The target is a ferrous iron transporter FeoA-like domain-containing protein from Bacteroidota.

Target sequence: MSVADAKTIRLSELPTGTRAVIKEHEQTDFKLTLMEMGCIPGEPVWIEMIAPMGDPMAIQIAGYYLSIRKQDAESIWVEVTPNYPNP

Starting nanobody (both chains are numbered sequentially): QVQLQESGGGLVQPGGSLRLSCAASGDTSNLFLGGWYRQSPGKQRELVATILPNRPTNHVYSVKGRFTISRENAKNAWYLQMNSLKPEDTGVYYCHAEDEDGGESWGQGTQVTVSS

Modelled complex:
């Protein structure tokens, strides 16, 4: 994998603190639940904290923190926002 | 396992305020996320606010800035301050916690009724 498509990546691959926006969800059993909690296309998102064992992850979405498993985050595509002043 | 107990609900007039309290007991060392959900009549349960255990207060934007979630120095309690209450805020409010192992705990719920 290279930076050739760094603009759109899986949420699970987003570095902690990096801002992004939700692009789309893969079809999964929990897709509707995540969308009802605010994980909808166009919504800003970032990873705030990751539990010591790497799972679950706390993401900031729609003005609150949401706990998400890494497996679920792998099903969500985000577009990294390239113009942030700091990484 | 963590046990959660809510308090602070009740009947209030539109424009009033309530402060809900959630007390966590049991094995609280692994708490990852705390929060509040609500369920209005005829609707599905919805997330209201969340807080991270390692921070005293986090911004919460789930109800357009009228609600604030906070945590005392003791990591075992968090609060939902609800201001400018409206009839649509009526419902049962549930305290919720998630630990690092993926375990979830729910309180029994506290009724909030906003009515003239």
């Amino acid at each position: 994998m290279s930076v050739a498509d760094a603009k759109t990546i899986r949420l699970s691959e987003l570095p902690t603190g990096t801002r992004a926006v939700i692009k789309e969800h893969e079809q999964t059993d929990f897709k509707l639940t995540l969308m009802e909690m605010g994980c909808i296309p166009g919504e800003p998102v970032w990873i705030e904290m990751i539990a010591p064992m790497g799972d679950p992850m706390a993401i900031q979405i729609a003005g609150y923190y949401l706990s998400i498993r890494k497996q679920d985050a792998e099903s969500i595509w985000v577009e990294v926002t390239p113009n942030y002043p700091n990484p | 396992q963590v046990q959660l107990q809510e308090s602070g609900g009740g009947l209030v007039q539109p424009g009033g305020s309530l402060r809900l309290s959630c007390a966590a007991s049991g094995d609280t060392s692994n708490l990852f996320l705390g929060g509040w959900y609500r369920q209005s009549p005829g609707k599905q349960r919805e997330l209201v606010a969340t807080i991270l255990p390692n921070r005293p207060t986090n911004h919460v934007y789930s109800v357009k800035g009228r609600f604030t979630i906070s945590r005392e120095n003791a990591k075992n309690a968090w609060y939902l301050q609800m201001n400018s209450l409206k009839p649509e805020d009526t419902g049962v409010y549930y305290c919720h916690a998630e630990d690092e192992d993926g375990g979830e705990s729910w309180g029994q719920g506290t009724q909030v009724t906003v009515s003239s």

All structures and outcomes here come from computation, not experiment.

## Position 59 in CDR2

Should we expect H59N to change binding? No, predicted binding stays about the same. The binder's His59 only grazes target Gly63, and asparagine makes no lasting contact, so little seems to be at stake. The binder's Phe32 picks up target Ile50, but the parent sequence stays.

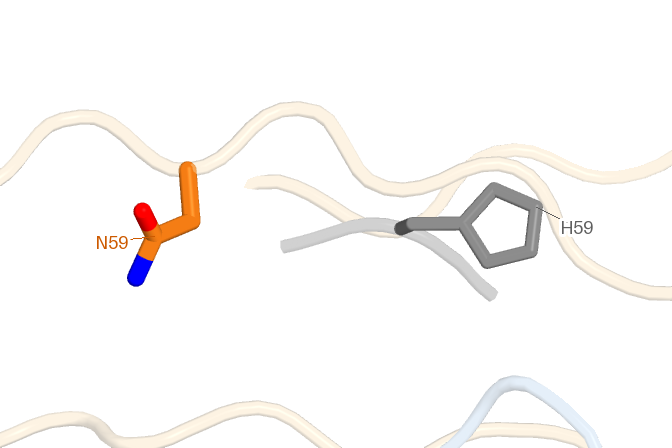
H59N, with the old binder laid onto the new pose and no target residue close enough to draw; close-ups show old side chains in gray, new ones in orange and target residues in blue. These views use one predicted model apiece and draw its polar contacts as dashes; only those that persist from model to model count as bonds in the text.

## Position 33 in CDR1

Does L33V improve recognition of the target? No, predicted recognition worsens. The binder's Leu33 rests against target Leu66 and Ser67, while the valine variant cannot be placed reliably. Valine is also hydrophobic, but may be too short to reach that strand.

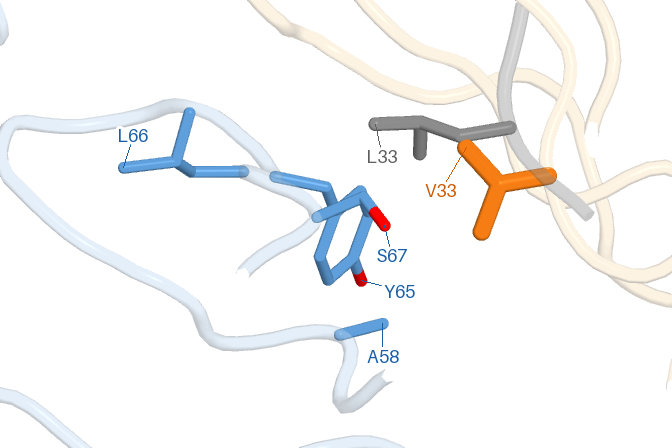
L33V with target Ala58, Tyr65, Leu66 and Ser67.

## Position 52 in CDR2

After L52N, how does the binder compare with the parent sequence? It is predicted to bind worse. The binder's Leu52 lies against target Tyr65, and with asparagine the binding arrangement becomes uncertain. A polar amide is probably a poor substitute for leucine beside that ring.

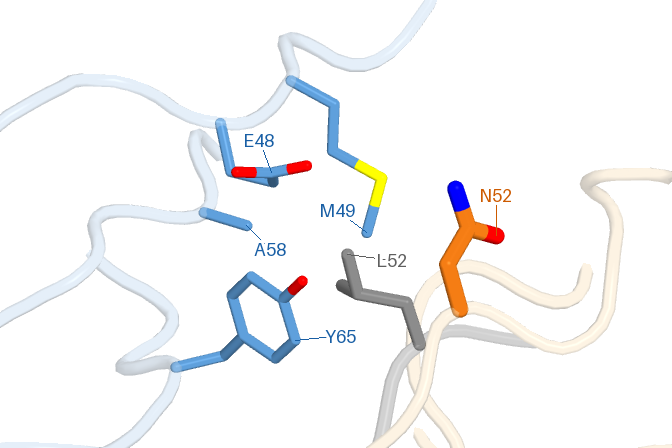
L52N with target Glu48, Met49, Ala58 and Tyr65.

## Positions 57 and 103

Does the T57S+G103E variant hold the target more tightly? Seemingly yes: predicted binding improves, and it becomes the parent sequence. Neither position, in CDR2 and CDR3 respectively, touches the target steadily before or after. Elsewhere, the binder's Phe32 gains target Ile50, and its Arg55 stops packing against target Glu48 but keeps their salt bridge. These contacts do not explain the gain, and neither substitution can be credited alone.

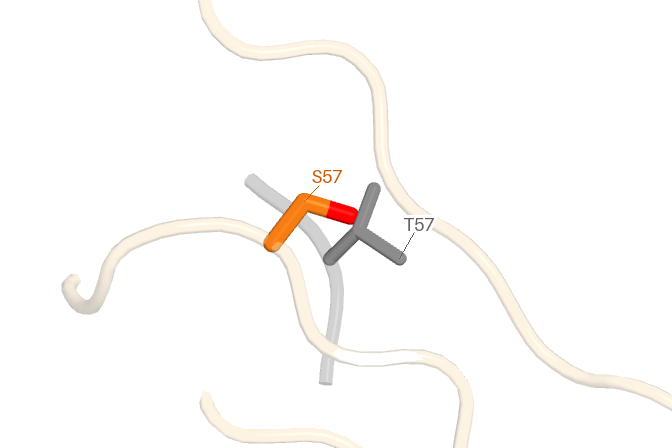
T57S, with no target residue close enough to draw.

## Aspartate at 52

Is L52D bad news for binding? Yes, predicted binding suffers badly. In the current parent sequence, Leu52 contacts target Glu48, Met49 and Tyr65; the variant has no dependable pose. Aspartate removes hydrophobic surface and would put a negative charge near Glu48, which may add repulsion.

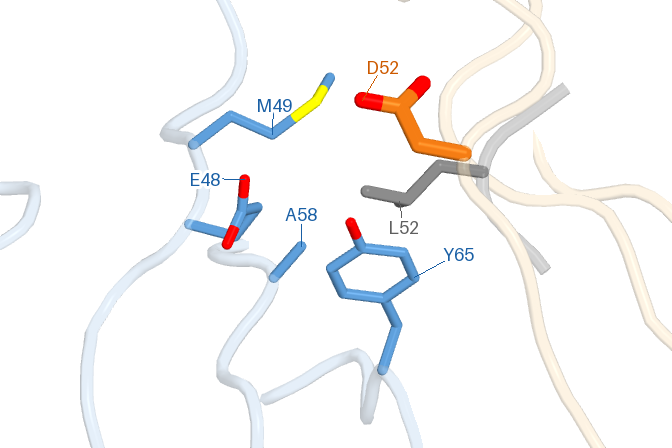
L52D with target Glu48, Met49, Ala58 and Tyr65.

## Position 32 in CDR1

Should we expect F32Y to leave binding intact, or change it? The prediction is a large change for the worse. The binder's Phe32 nestles among target Met49, Ile50, Ala51, Pro56, Met57 and Ala58, whereas the tyrosine variant finds no convincing fit. This nonpolar pocket may lack both room and a hydrogen-bond partner for the added hydroxyl.

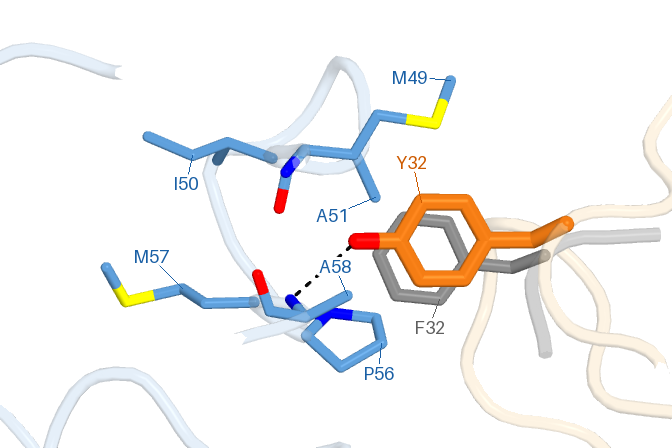
F32Y with target Met49, Ile50, Ala51, Pro56, Met57 and Ala58.

## Aspartate at 32

Does F32D improve recognition? No, predicted recognition falls sharply, and the complex cannot be modelled with confidence. Aspartate is too small to replace the ring's contacts, and burying its charge among the target's methionines and alanines is likely costly.

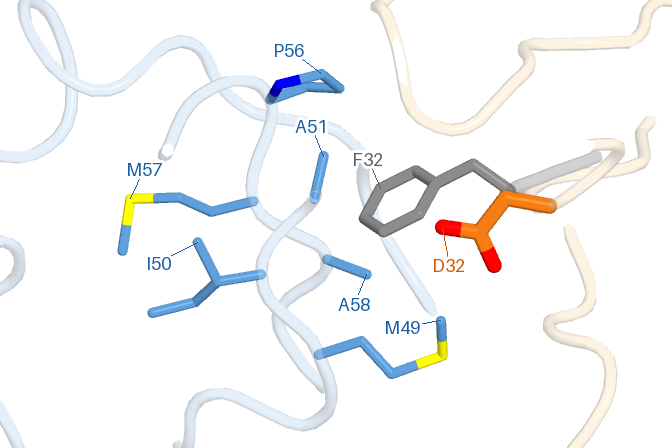
F32D laid onto the parent's pose, with target Met49, Ile50, Ala51, Pro56, Met57 and Ala58.

## Arginine at 52

How does L52R compare with the parent sequence? It is predicted to bind far worse, with no clear placement. Arginine could in principle pair with target Glu48, but reversing the charge does no better than aspartate. Leucine's nonpolar fit against target Met49 and Tyr65 seems to matter more.

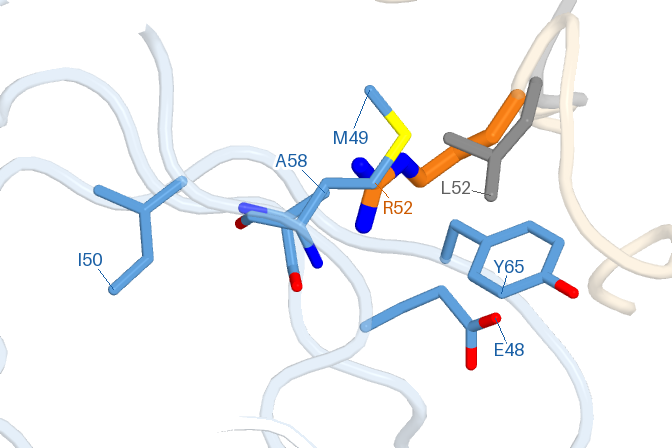
L52R laid onto the parent's pose, with target Glu48, Met49, Ile50, Ala58 and Tyr65.

## Positions 32 and 50

Does F32R+T50D hold on more tightly? Seemingly not; its predicted grip is far looser and its pose unresolved. Arginine brings charge to the nonpolar pocket that held the binder's Phe32. Aspartate replaces Thr50 in CDR2, which leans on target Tyr65 and hydrogen bonds to its backbone. Either could do harm, and this variant cannot separate them.

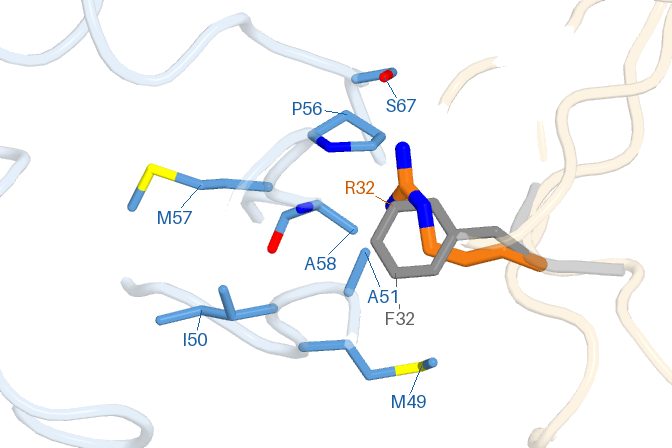
F32R laid onto the parent's pose, with target Met49, Ile50, Ala51, Pro56, Met57, Ala58 and Ser67.

## Position 99 in CDR3

Is D99S bad news for binding? No, the predicted effect is neutral, and the parent sequence stays. Aspartate and serine both just brush target Pro56, so the charge appears dispensable. The binder's Phe32 loses target Ile50, a contact that has now come and gone with little consequence.

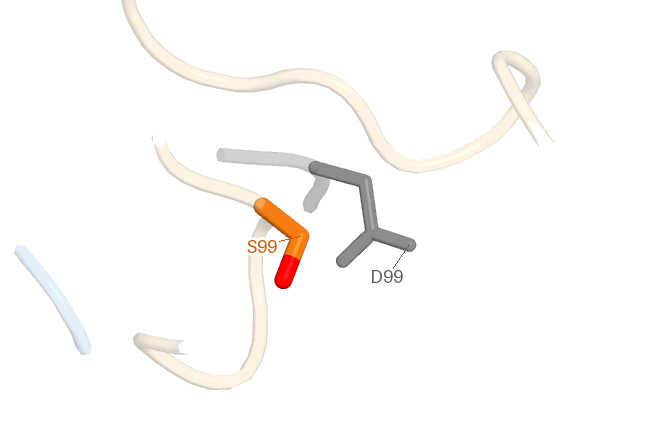
D99S, with no target residue close enough to draw.

## Positions 33 and 55

Should we expect L33N+R55K to change binding? Yes, it is predicted to be much weaker, with no trustworthy pose. In the parent sequence, Leu33 touches target Ser67, and Arg55 in CDR2 forms a salt bridge with target Glu48. Lysine keeps the charge while asparagine sacrifices hydrophobicity, so position 33 is a plausible cause, though neither substitution is tested alone.

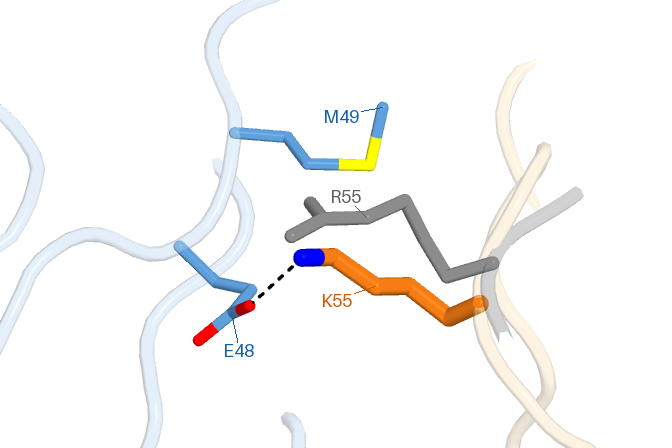
R55K with target Glu48 and Met49.

## Serine at 52

Does L52S improve recognition? No, predicted recognition is far poorer, and the binder's position is uncertain. Serine is small and polar, and would probably leave a gap where leucine meets target Glu48, Met49 and Tyr65. Charge alone therefore cannot explain this position's sensitivity.

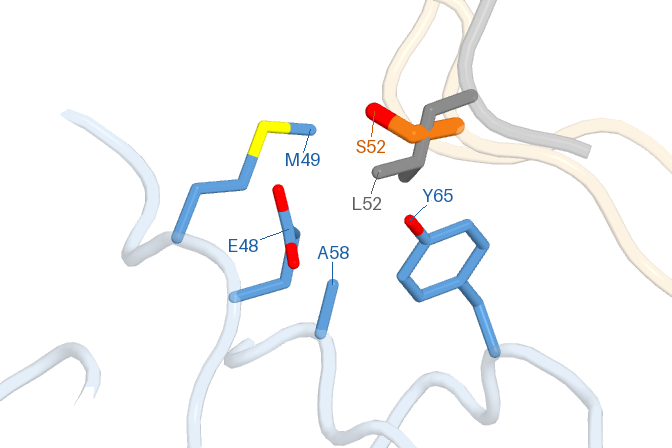
L52S with target Glu48, Met49, Ala58 and Tyr65.

## Proline at 52

How does L52P compare with the parent sequence? It is predicted to bind worse, again without a reliable pose. Proline is nonpolar, but lacks leucine's reach toward target Met49 and Tyr65 and may distort CDR2. Shape seems to count alongside hydrophobicity.

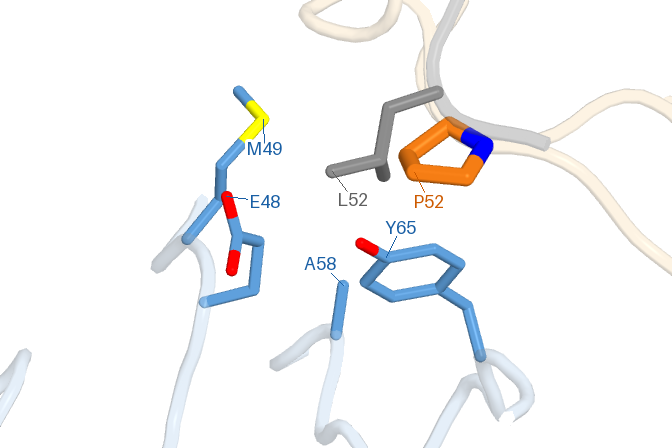
L52P with target Glu48, Met49, Ala58 and Tyr65.

## Position 102 in CDR3

Does G102W hold the target more tightly? Seemingly yes: predicted binding strengthens, and this becomes the parent sequence. The binder's Gly102 only skims target Pro56. Tryptophan spreads across target Asp55, Pro56, Ser67, Ile68 and Arg69 and hydrogen bonds to Asp55. Its broad ring and NH donor plausibly suit this partly polar, previously underused patch.

Elsewhere in the binder, Phe32 trades target Ile50 for Ser67, Leu33 gains target Tyr65 and Leu66, and Glu100 leaves target Pro52.

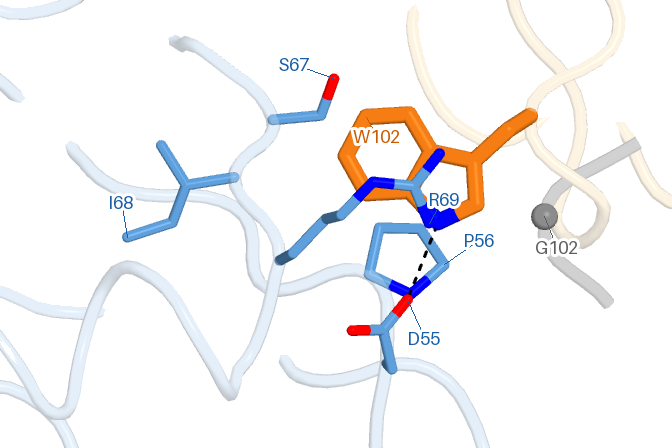
G102W with target Asp55, Pro56, Ser67, Ile68 and Arg69.

## Histidine at 55

Is R55H bad news for binding? No, predicted binding rises, and the substitution joins the parent sequence. The binder's Arg55 forms a salt bridge with target Glu48 and touches Met49. Histidine hydrogen bonds to Glu48 and lies against both residues. A compact ring may fit more snugly than a flexible chain, making the salt bridge unnecessary.

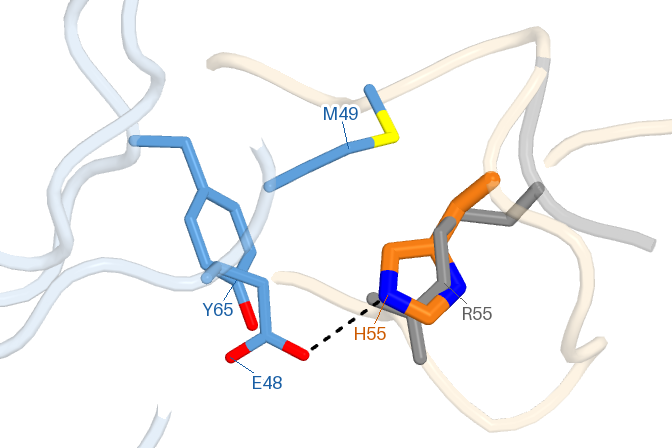
R55H with target Glu48, Met49 and Tyr65.

## Positions 50 and 102

Should we expect T50I+W102Q to leave binding intact? No, predicted binding drops steeply. The binder's Ile50 contacts target Tyr64 and Tyr65 but lacks threonine's hydrogen bond to the Tyr65 backbone. Its Gln102 touches target Pro56 and Arg69 and hydrogen bonds to Ser67 and Arg69, but gives up Asp55 and Ile68.

The binder's Leu33 also loses target Tyr65 and Leu66, and its Leu52 loses target Met49. New contacts from binder His59 and Tyr61 apparently fail to compensate. The two substitutions' effects cannot be separated, and neither is kept.

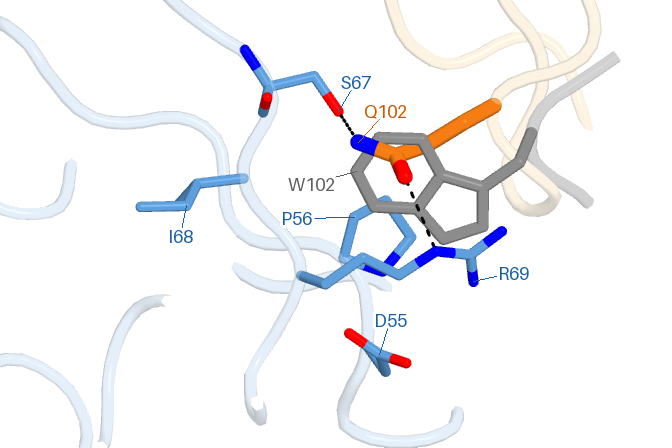
W102Q with target Asp55, Pro56, Ser67, Ile68 and Arg69.

## What this target wants

The best design carries R55H+T57S+G102W+G103E. It is predicted to bind far better than the starting nanobody, with moderate confidence in the modelled interface.

Final sequence: QVQLQESGGGLVQPGGSLRLSCAASGDTSNLFLGGWYRQSPGKQRELVATILPNHPSNHVYSVKGRFTISRENAKNAWYLQMNSLKPEDTGVYYCHAEDEDWEESWGQGTQVTVSS

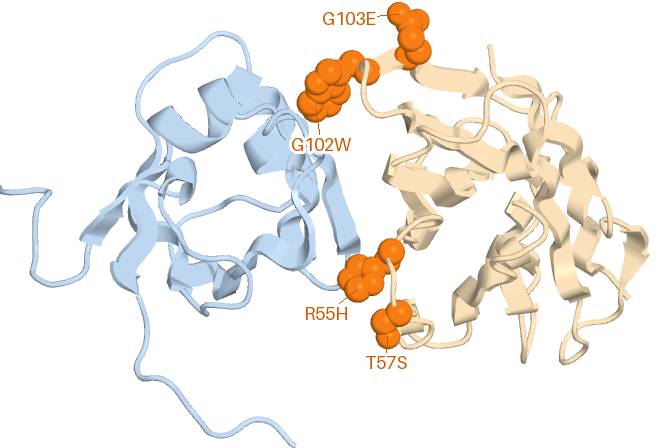
The final complex, with the target in pale blue, the binder in pale orange and side chains that differ from the start as orange spheres.

The predictions favor a well-fitted hydrophobic core: binder Phe32 in the pocket around target Met49, Pro56 and Ala58, Leu52 against target Met49 and Tyr65, and Leu33 along target Tyr65 and Leu66. Around that core, they favor rings that both pack and hydrogen bond, with binder Trp102 at target Asp55 and His55 at target Glu48. The binder's Thr50 and Glu98 keep their hydrogen bonds to the target's Tyr65 backbone and Ser67, although neither is tested alone.

Binder positions 59 and 99 tolerate the polar substitutions tried. The predictions argue against charged or polar side chains at 32 and 52, proline at 52, and even the conservative-looking F32Y and L33V.